# Reading a Nanobody Interface: A PqqD Family Protein and the CDR2 Loop That Meets It

Our target was a PqqD family protein from an Omnitrophica bacterium, and our binder was a nanobody of 114 residues. Every structure and every verdict below was computed; nothing was measured in a laboratory. Residues are numbered sequentially along each chain.

Target sequence: MDKLKIIYARSHDLVEREIEGELIIVPLTSGIGDLEDELFSLNEIGRDVWARIDGKRRVSQIVEELKEIYQVERRKITTDVLGFLAELAKRKLIVEESPCQVT

Starting nanobody: QVQLVESGGGLVQAEGSLRLSCLVSGDGVTLDYIGWYRQAPGKQREFVARIFKNFMKIYADSVRGRFTISKDNSKKTLYLQMGSLQPEDTAVYYCRLEQGEVYWGQGTQVTVSS

Predicted structure:
């Protein structure tokens, strides 16, 4: 149970649009989002996390990069990022990458 | 004890604006997971908008672009700025805080006349 080692990727079933410094995320399919027809507006910190959900970075790498940017206590930024990612995953806006698959 | 008190409701003409407030009181409260719901007569209570920490705001599609949620942590107050109001926005609006338990306010009536 080491959530810091998880690698997430953004869902492809959504549209992003930046309006006045906020990132608006609109799910394209039913069942994405907690309630039907929800829209999400990410602020500066949320956008910085979102941009790093790239299918390559571990959560620990995201936390380290944000800690350098926002000068926040490591325990607090770790807890906040984990909570945010869990919320996005619950709404299926992000998905866990599978471990390496060998055919 | 955590208490939520809504205010700012009233009667307004279509295309008008209102600003709702929700004052949160109680020791150790934070406005990390707080939002607005509404219930029109004869309908289920429905989600309007919610704040998730300092990361994002979530809106029901029916209010996006017309309503703006915000907060003032120093005043422990949540706001809902409602613009371009329509008769279908008529409802009792409730403040909801999640912090271990879920807390609801008493609601404030918003009536939009044509």
């Amino acid at each position: 149970m080491d959530k810091l080692k998880i690698i997430y990727a953004r869902s492809h079933d959504l549209v992003e649009r930046e309006i006045e410094g906020e990132l608006i995320i609109v799910p394209l399919t039913s069942g994405i989002g907690d309630l039907e027809d929800e829209l999400f507006s990410l602020n500066e910190i949320g956008r910085d996390v979102w941009a790093r959900i790239d299918g390559k970075r571990r959560v620990s790498q995201i936390v380290e990069e944000l800690k350098e940017i926002y000068q926040v206590e490591r325990r607090k930024i770790t807890t906040d990022v984990l909570g945010f990612l869990a919320e996005l995953a619950k709404r299926k806006l992000i998905v866990e990458e599978s471990p390496c698959q060998v055919t | 004890q955590v208490q939520l008190v809504e205010s700012g409701g009233g009667l307004v003409q279509a295309e008008g604006s209102l600003r709702l407030s929700c004052l949160v009181s109680g020791d150790g409260v934070t406005l990390d997971y707080i939002g607005w719901y509404r219930q029109a007569p004869g309908k289920q209570r429905e989600f309007v908008a919610r704040i998730f920490k300092n990361f994002m705001k979530i809106y029901a599609d029916s209010v996006r672009g017309r309503f703006t949620i915000s907060k003032d942590n120093s005043k422990k107050t949540l706001y809902l700025q409602m613009g371009s109001l329509q008769p279908e926005d008529t409802a009792v609006y409730y403040c909801r805080l999640e912090q271990g338990e879920v807390y609801w306010g008493q609601g404030t009536q918003v009536t939009v006349s044509s």

## The site: a strand edge beside a helix

The target offered two surfaces side by side. One was a strand, E38 to L42, continuing into N43. The other was a helix carrying K76, D80, F84, E87, L88 and R91. Greasy patches alternated with charges: F40, L42, I45, F84 and L88 were hydrophobic, D80 and E87 acidic, K76 and R91 basic.

The nanobody met this site mostly with CDR2. Its backbone at F55, K57 and Y59 paired with the target's N43, S41 and L39. Between those anchors, side chains reached out: F52 to the helix, K53 to D80, M56 to the hydrophobic patch, and I58 to E38 and F40. Each candidate below carried a few swaps, made together and compared with the template, meaning the best design so far.

## The hydrophobic middle of CDR2

The first candidate was F52Y/M56L. In the template, F52 lay against the target's G83, F84 and E87, while M56 reached L42, F84 and L88. The pair underperformed the template in silico, so the template stayed. The new side chains had no reliable modelled position. One possible reason is that tyrosine's hydroxyl brought polarity to a spot where a plain ring had met F84.

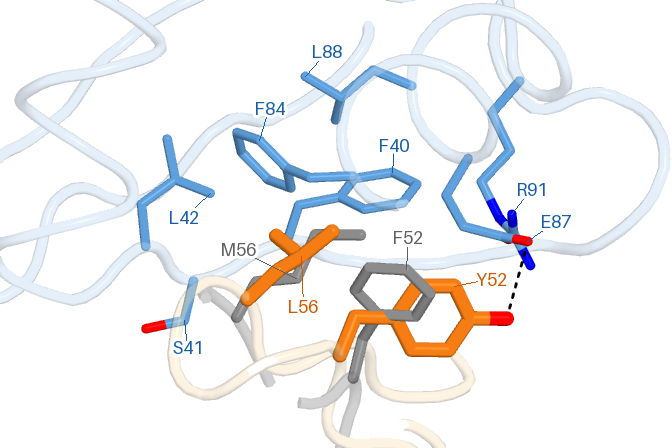
Close-up of F52Y and M56L, with the old side chains in gray, the new ones in orange, and target residues including F84, E87 and L88 in blue. Each close-up shows one of several predicted models, with close polar atoms joined by dashes; the text counts only contacts that most of the models share.

Next came F52W/F55L. F52 still touched G83, F84 and E87. F55 sat among I45, G46, V49, D80 and F84, and its backbone paired with N43. This candidate also underperformed in silico, and the template was kept. Again the new contacts could not be placed with confidence. Tryptophan is larger than phenylalanine and may have been hard to fit, but the two swaps cannot be separated.

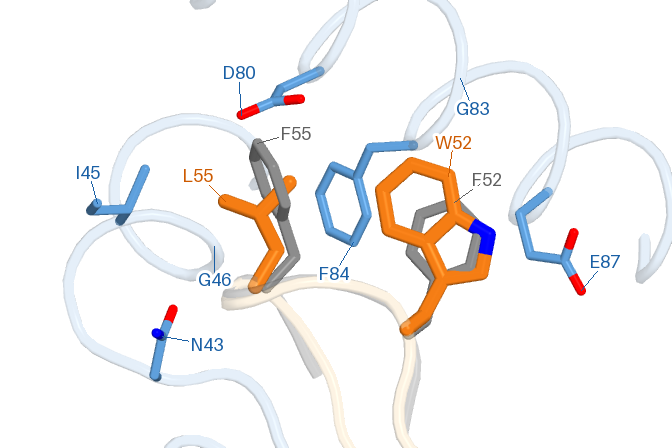
Close-up of F52W and F55L, with target residues including N43, I45, D80 and F84.

The third candidate was F55P/I58N, changing the F55 just described and I58, which covered the target's E38 and F40. It fell far below the template in silico and was set aside. No dependable contacts were modelled for either newcomer. Proline cannot donate a backbone hydrogen bond and asparagine is polar, so both swaps plausibly hurt.

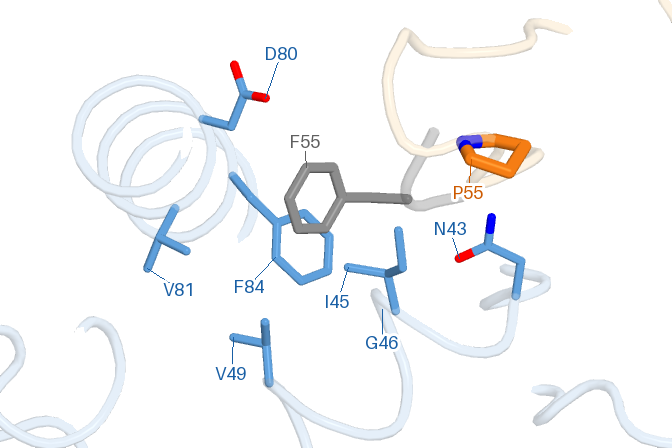
Close-up of F55P, laid onto the earlier design's pose, with target residues including N43, I45, D80 and F84.

K53L/M56L followed. K53 formed a salt bridge with the target's D80, and M56 kept its place against L42, F84 and L88. The candidate underperformed in silico, leaving the template unchanged. The modelled contacts were too uncertain to read, but leucine carries no charge and could not have replaced the salt bridge to D80.

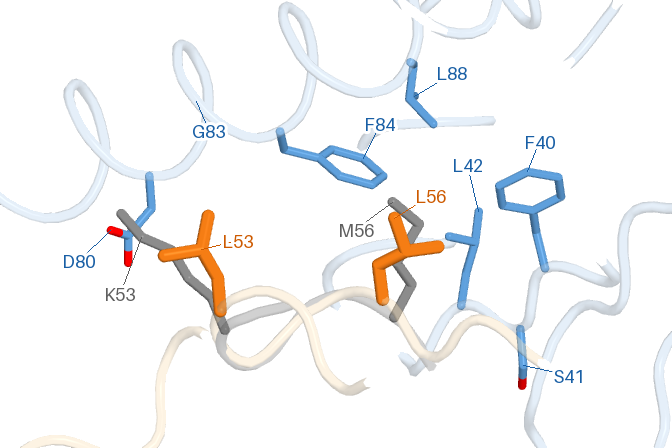
Close-up of K53L and M56L, with target residues including L42, D80, F84 and L88.

## Along the strand edge

The next candidate reached further down the loop with F55R/I58V/Y59N. F55 filled the pocket around I45 and F84, I58 touched E38 and F40, and Y59 paired through its backbone with L39. The triple underperformed by a wide margin in silico, and the template held. None of the three new residues had a trustworthy pose. A likely contributor was arginine's charge, placed where a hydrophobic ring had been.

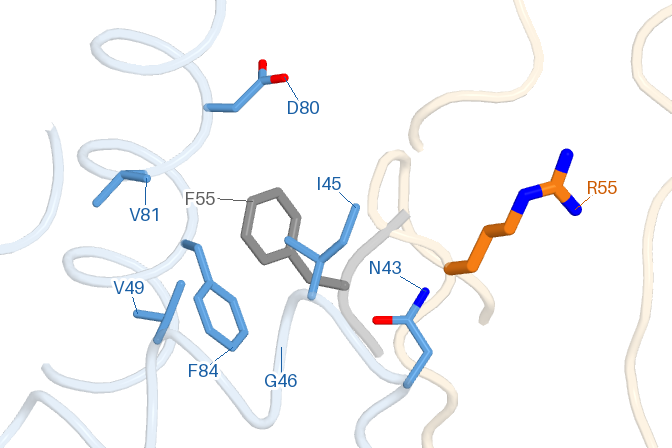
Close-up of F55R, laid onto the earlier design's pose, with target residues including N43, I45, D80 and F84.

F52M/I58T/Y59F was next. It altered the contact with G83, F84 and E87, the cover over E38 and F40, and the residue whose backbone met L39. In silico it underperformed, though less severely than the previous candidate, and the template carried on. The interface could not be resolved here either. Threonine is smaller and more polar than isoleucine, which may have weakened the predicted hold on F40.

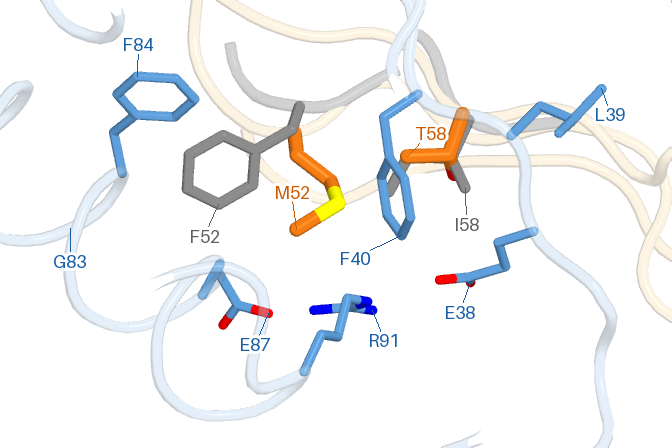
Close-up of F52M and I58T, with target residues including E38, F40, F84 and E87.

Then came F52P/N54G/I58D. F52 and I58 had the roles already described, and N54 made a backbone hydrogen bond to the target's N43. This candidate underperformed heavily in silico and was dropped. With no confident contacts to inspect, charge offers the simplest inference: aspartate at 58 would have put a negative group near the target's own E38.

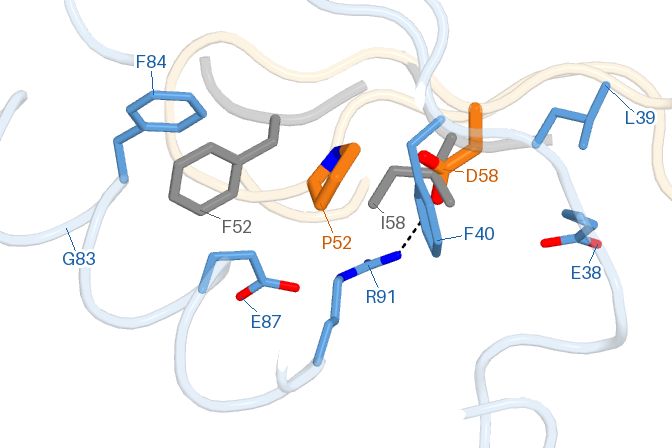
Close-up of F52P and I58D, with target residues including E38, F40, F84 and E87.

K57H/I58Y/Y59W changed three neighbors at once. K57 and Y59 paired through their backbones with S41 and L39, with I58 between them over E38 and F40. The result was again far worse than the template in silico, so nothing was carried forward. The new positions were not reliably modelled. Tyrosine and tryptophan are both bulkier than what they replaced, and crowding is a reasonable guess.

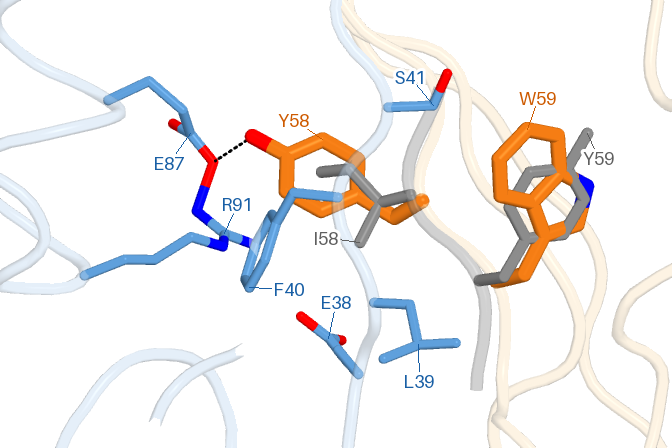
Close-up of I58Y and Y59W, with target residues including E38, L39, F40 and S41.

## CDR1 and the tip of CDR2

Attention now turned to CDR1 with Y33K/F55I. Y33 had no steady contact with the target, while F55 had its pocket of I45, G46, V49, D80 and F84. This candidate outperformed the template in silico and became the new template. K33 formed a salt bridge with the target's E87, which fits their opposite charges. I55 kept the backbone pairing with N43 and still touched I45, D80 and F84, though it gave up G46 and V49. M56 lost L88. Which swap mattered more remains unknown.

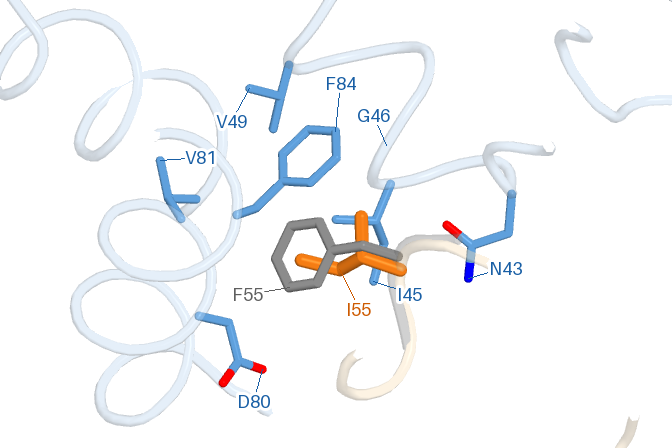
Close-up of F55I, with target residues including N43, I45, D80 and F84.

From that template, the next candidate was N54L/K57Q. Both old residues held the strand side through their backbones, N54 to N43 and K57 to S41. The pair underperformed in silico, and the K33/I55 template stayed. Its new contacts were not confidently placed. Leucine at 54 swapped a polar side chain for a greasy one near charged K76 and D80, a plausible mismatch.

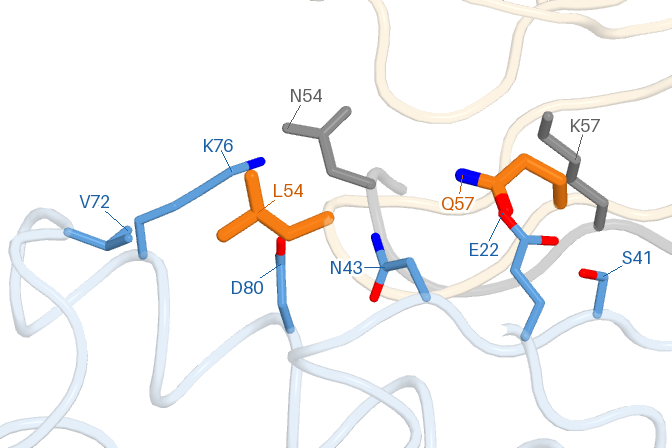
Close-up of N54L and K57Q, with target residues including S41, N43, K76 and D80.

K33S/I58R revisited both ends of the interface. K33 held its salt bridge with E87, and I58 covered E38 and F40. The candidate fell far short of the template in silico and was rejected. No reliable contacts emerged for the new side chains. Serine cannot form the salt bridge to E87, and arginine at 58 would have added positive charge in the neighborhood of R91.

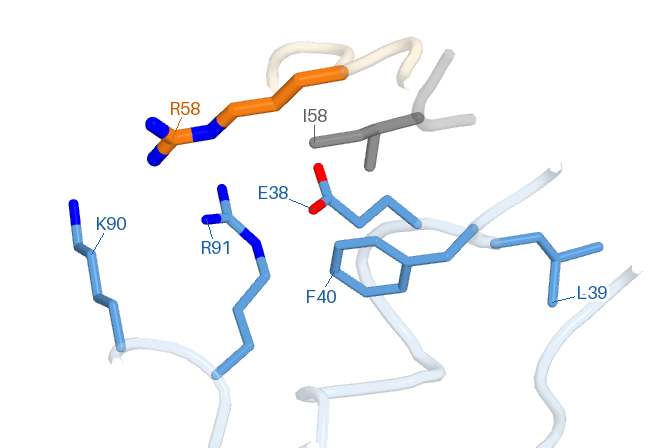
Close-up of I58R, with target residues including E38, F40, K90 and R91.

With N54E/M56I, the old N54 again offered its backbone bond to N43, and M56 now lay against F40, L42 and F84. In silico the pair underperformed, and the template remained. This time the contacts could be read. E54 touched K76 and made a backbone bond to D80 in place of N43. I56 also bonded to D80 through its backbone and met D80, V81 and F84, losing F40 and L42. That lost hydrophobic cover may explain part of the result.

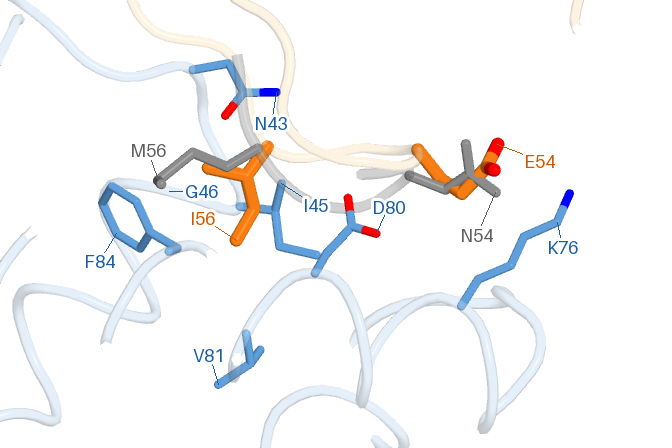
Close-up of N54E and M56I, with the old binder laid onto the new pose and target residues including N43, K76, D80 and F84.

R50Q/N54D paired a charge removed with a charge added. R50 sat near the target's R91, like charge facing like, and N54 kept its backbone bond to N43. The candidate outperformed the template by a wide margin in silico and replaced it. Q50 made only a light contact with R91, and D54 preserved the bond to N43. Elsewhere M56 regained L88 and I58 reached R91. Relief of the repulsion at R91 is a reasonable inference, but the two swaps were never separated.

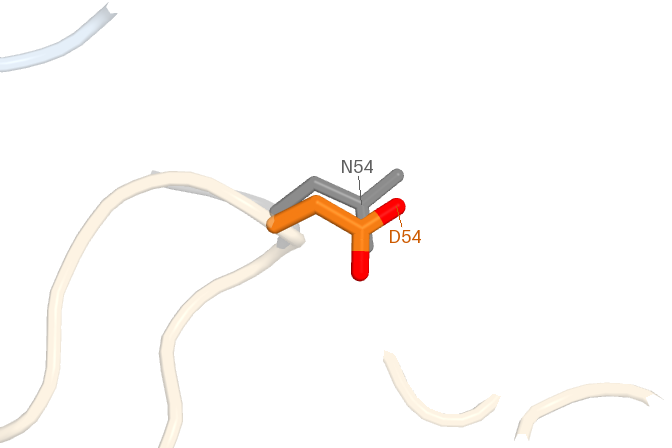
Close-up of N54D, where no target residue is close enough to be drawn.

## The far end of CDR2

I58L/Y59V tested two hydrophobic replacements. I58 now covered E38, F40 and R91, and Y59 paired by backbone with L39. The candidate underperformed badly in silico, and the D54 template stayed. Yet much of the interface survived: L58 still met F40 and R91, losing only E38, V59 kept the pairing with L39, and F47 even gained L35. The contacts alone do not account for so large a drop.

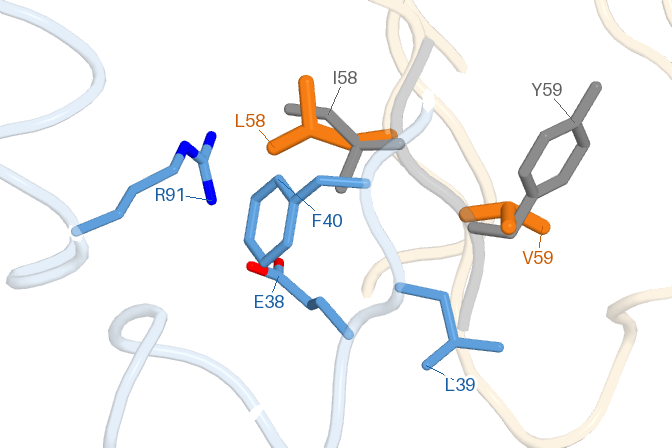
Close-up of I58L and Y59V, with target residues E38, L39, F40 and R91.

K57L/I58Y altered the backbone partner of S41 and, once more, the cover over E38, F40 and R91. It too landed far below the template in silico, which was retained. Neither new residue could be placed with confidence. As in the earlier candidate with tyrosine at 58, its greater bulk may have been a poor substitute for isoleucine.

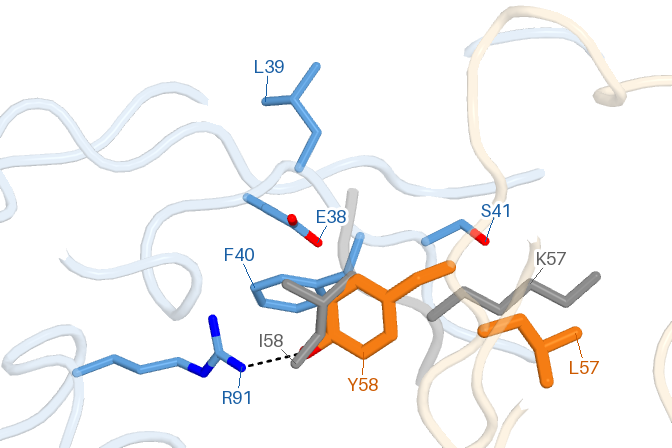
Close-up of I58Y and K57L, with target residues including E38, F40, S41 and R91.

I58Q/Y59Q put two polar side chains in the same stretch, replacing I58's three contacts and the residue paired with L39. The verdict in silico was another large underperformance, with no change of template. Q59 kept its backbone pairing, but Q58 touched only F40. I55 also lost I45, and M56 lost L88. Polar glutamine probably served the hydrophobic surface less well.

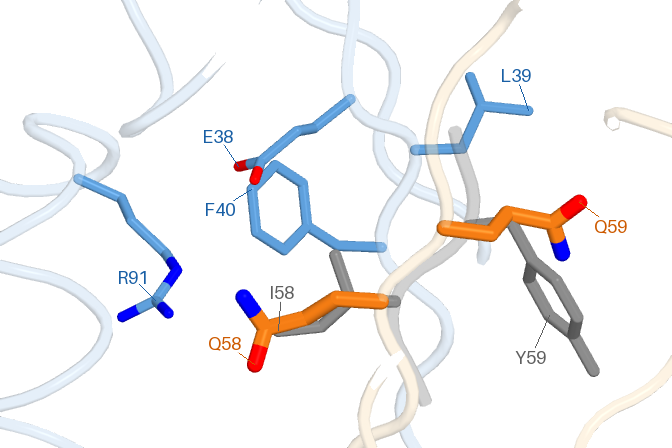
Close-up of I58Q and Y59Q, with target residues E38, L39, F40 and R91.

D54Y/I58V changed the tip and the far end together. D54 had its backbone bond to N43, and I58 its contacts with E38, F40 and R91. The pair underperformed strongly in silico, and the template was kept. The whole pose had shifted. Y54 bonded to R75, touched K76, T79 and D80, and made a backbone bond to D80. V58 met F40 and F84. Meanwhile K53 lost its salt bridge with D80, and I55 its pairing with N43. New contacts had come at the cost of established anchors.

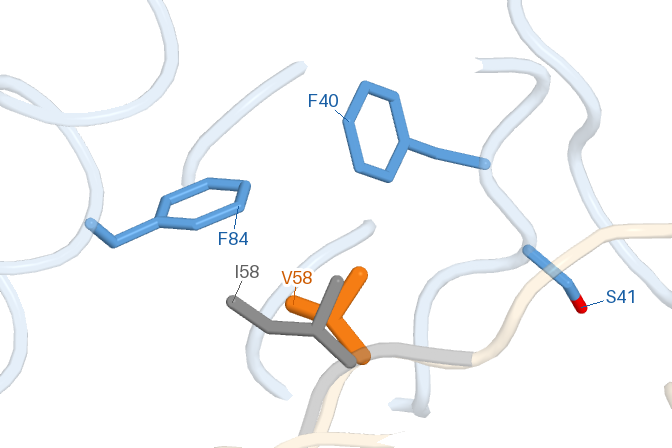
Close-up of I58V, with the old binder laid onto the new pose and target residues F40, S41 and F84.

## The helix-facing side

K33Y/F52V/K57N spanned both loops. K33 had its salt bridge with E87 but also sat near the like-charged K90. F52 touched G83, F84 and E87, and K57 paired by backbone with S41. This candidate outperformed the template in silico and took its place. Y33 now rested on E87, V52 kept only E87, and N57 preserved the pairing with S41. D54 gained a salt bridge with K76, though it also sat near D80. Removing the lysine's repulsion with K90 may have helped; the three swaps cannot be ranked.

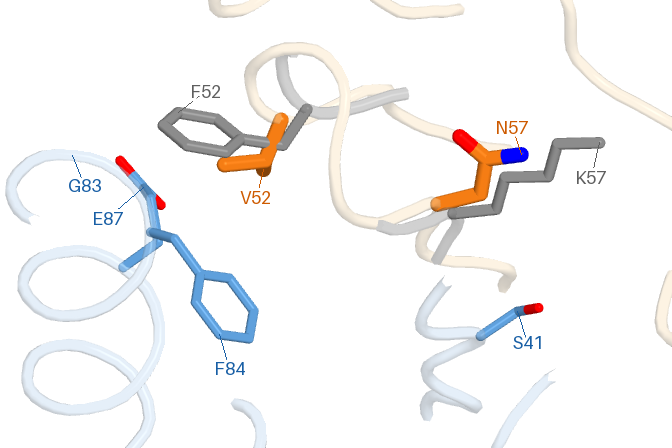
Close-up of F52V and K57N, with target residues S41, G83, F84 and E87.

V52F/I55H brought phenylalanine back at 52, where valine touched E87, and put histidine at 55, where isoleucine met I45, D80 and F84 and paired with N43. In silico it underperformed by a wide margin, and the template stood. On paper the new residues gained contacts: F52 recovered G83 and F84, while H55 added G46 and a side-chain hydrogen bond to D80. But Y33 lost E87, K53 lost its packing against D80, and D54 lost its salt bridge with K76. Those losses elsewhere may have outweighed the gains.

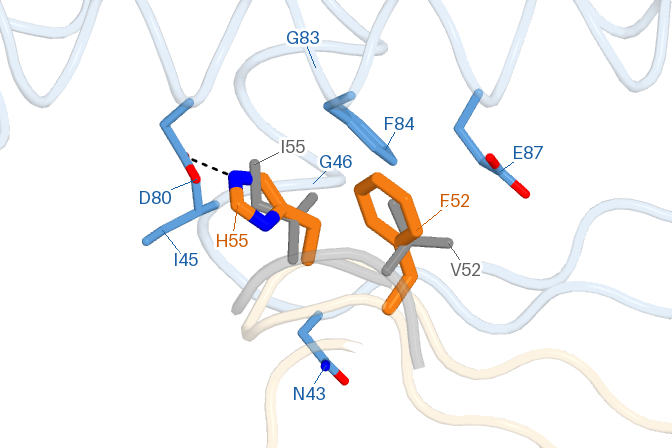
Close-up of V52F and I55H, with target residues including N43, I45, D80, F84 and E87.

## The finished interface

The best design overall was therefore the template carrying Y33, Q50, V52, D54, I55 and N57. Tyrosine at 33 was a return to the starting residue, so five positions differed from the start. It strongly outperformed the starting nanobody in silico.

Final nanobody: QVQLVESGGGLVQAEGSLRLSCLVSGDGVTLDYIGWYRQAPGKQREFVAQIVKDIMNIYADSVRGRFTISKDNSKKTLYLQMGSLQPEDTAVYYCRLEQGEVYWGQGTQVTVSS

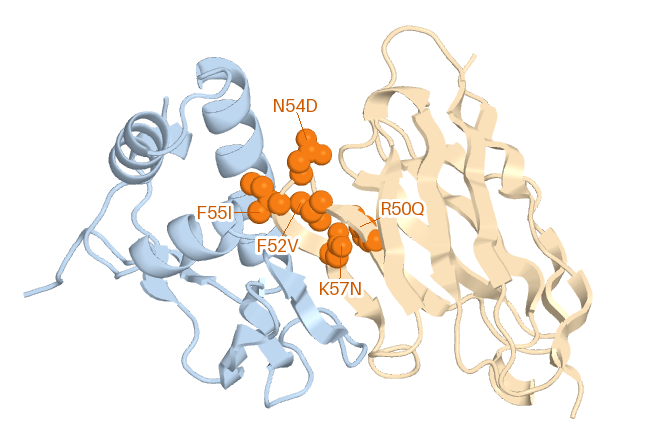
The whole final complex, with the target in pale blue, the binder in pale orange, and side chains that differ from the start as orange spheres.

## What this target wants from a binder

The predictions favored a CDR2 that paired its backbone with the target's L39, S41 and N43 while presenting a different kind of side chain at each step. At 58, isoleucine was the safest choice: every candidate that replaced it underperformed, whether the newcomer was polar, charged, bulky or merely a different aliphatic, though it was never changed alone. Tyrosine at 59 followed the same pattern with the same caution. Methionine at 56 also outlasted leucine and isoleucine, reaching F40, L42, F84 and L88.

At 55, the pocket beside I45 and F84 favored isoleucine. Proline, arginine and histidine all appeared in candidates that fell far behind, and leucine was tried only alongside a tryptophan. Lysine at 53 suited acidic D80, and its one replacement, leucine, came in an underperforming pair. Aspartate at 54 sat well near K76, but glutamate there did not bring the same benefit, so charge alone was not enough.

Position 52 accepted valine within a successful trio, and 57 accepted asparagine, whose backbone still met S41. At 50, an uncharged residue looked preferable to arginine facing R91. At 33, both lysine and tyrosine appeared in successful candidates, each meeting E87.

The broader advice is to keep the hydrophobic contacts with F40, I45 and F84, match the charges of D80 and K76, and avoid positive charge close to R91. A new contact should also be weighed against the anchors it displaces, because several candidates gained contacts and still lost ground. These remain computed preferences, and whether any of these designs binds is unknown.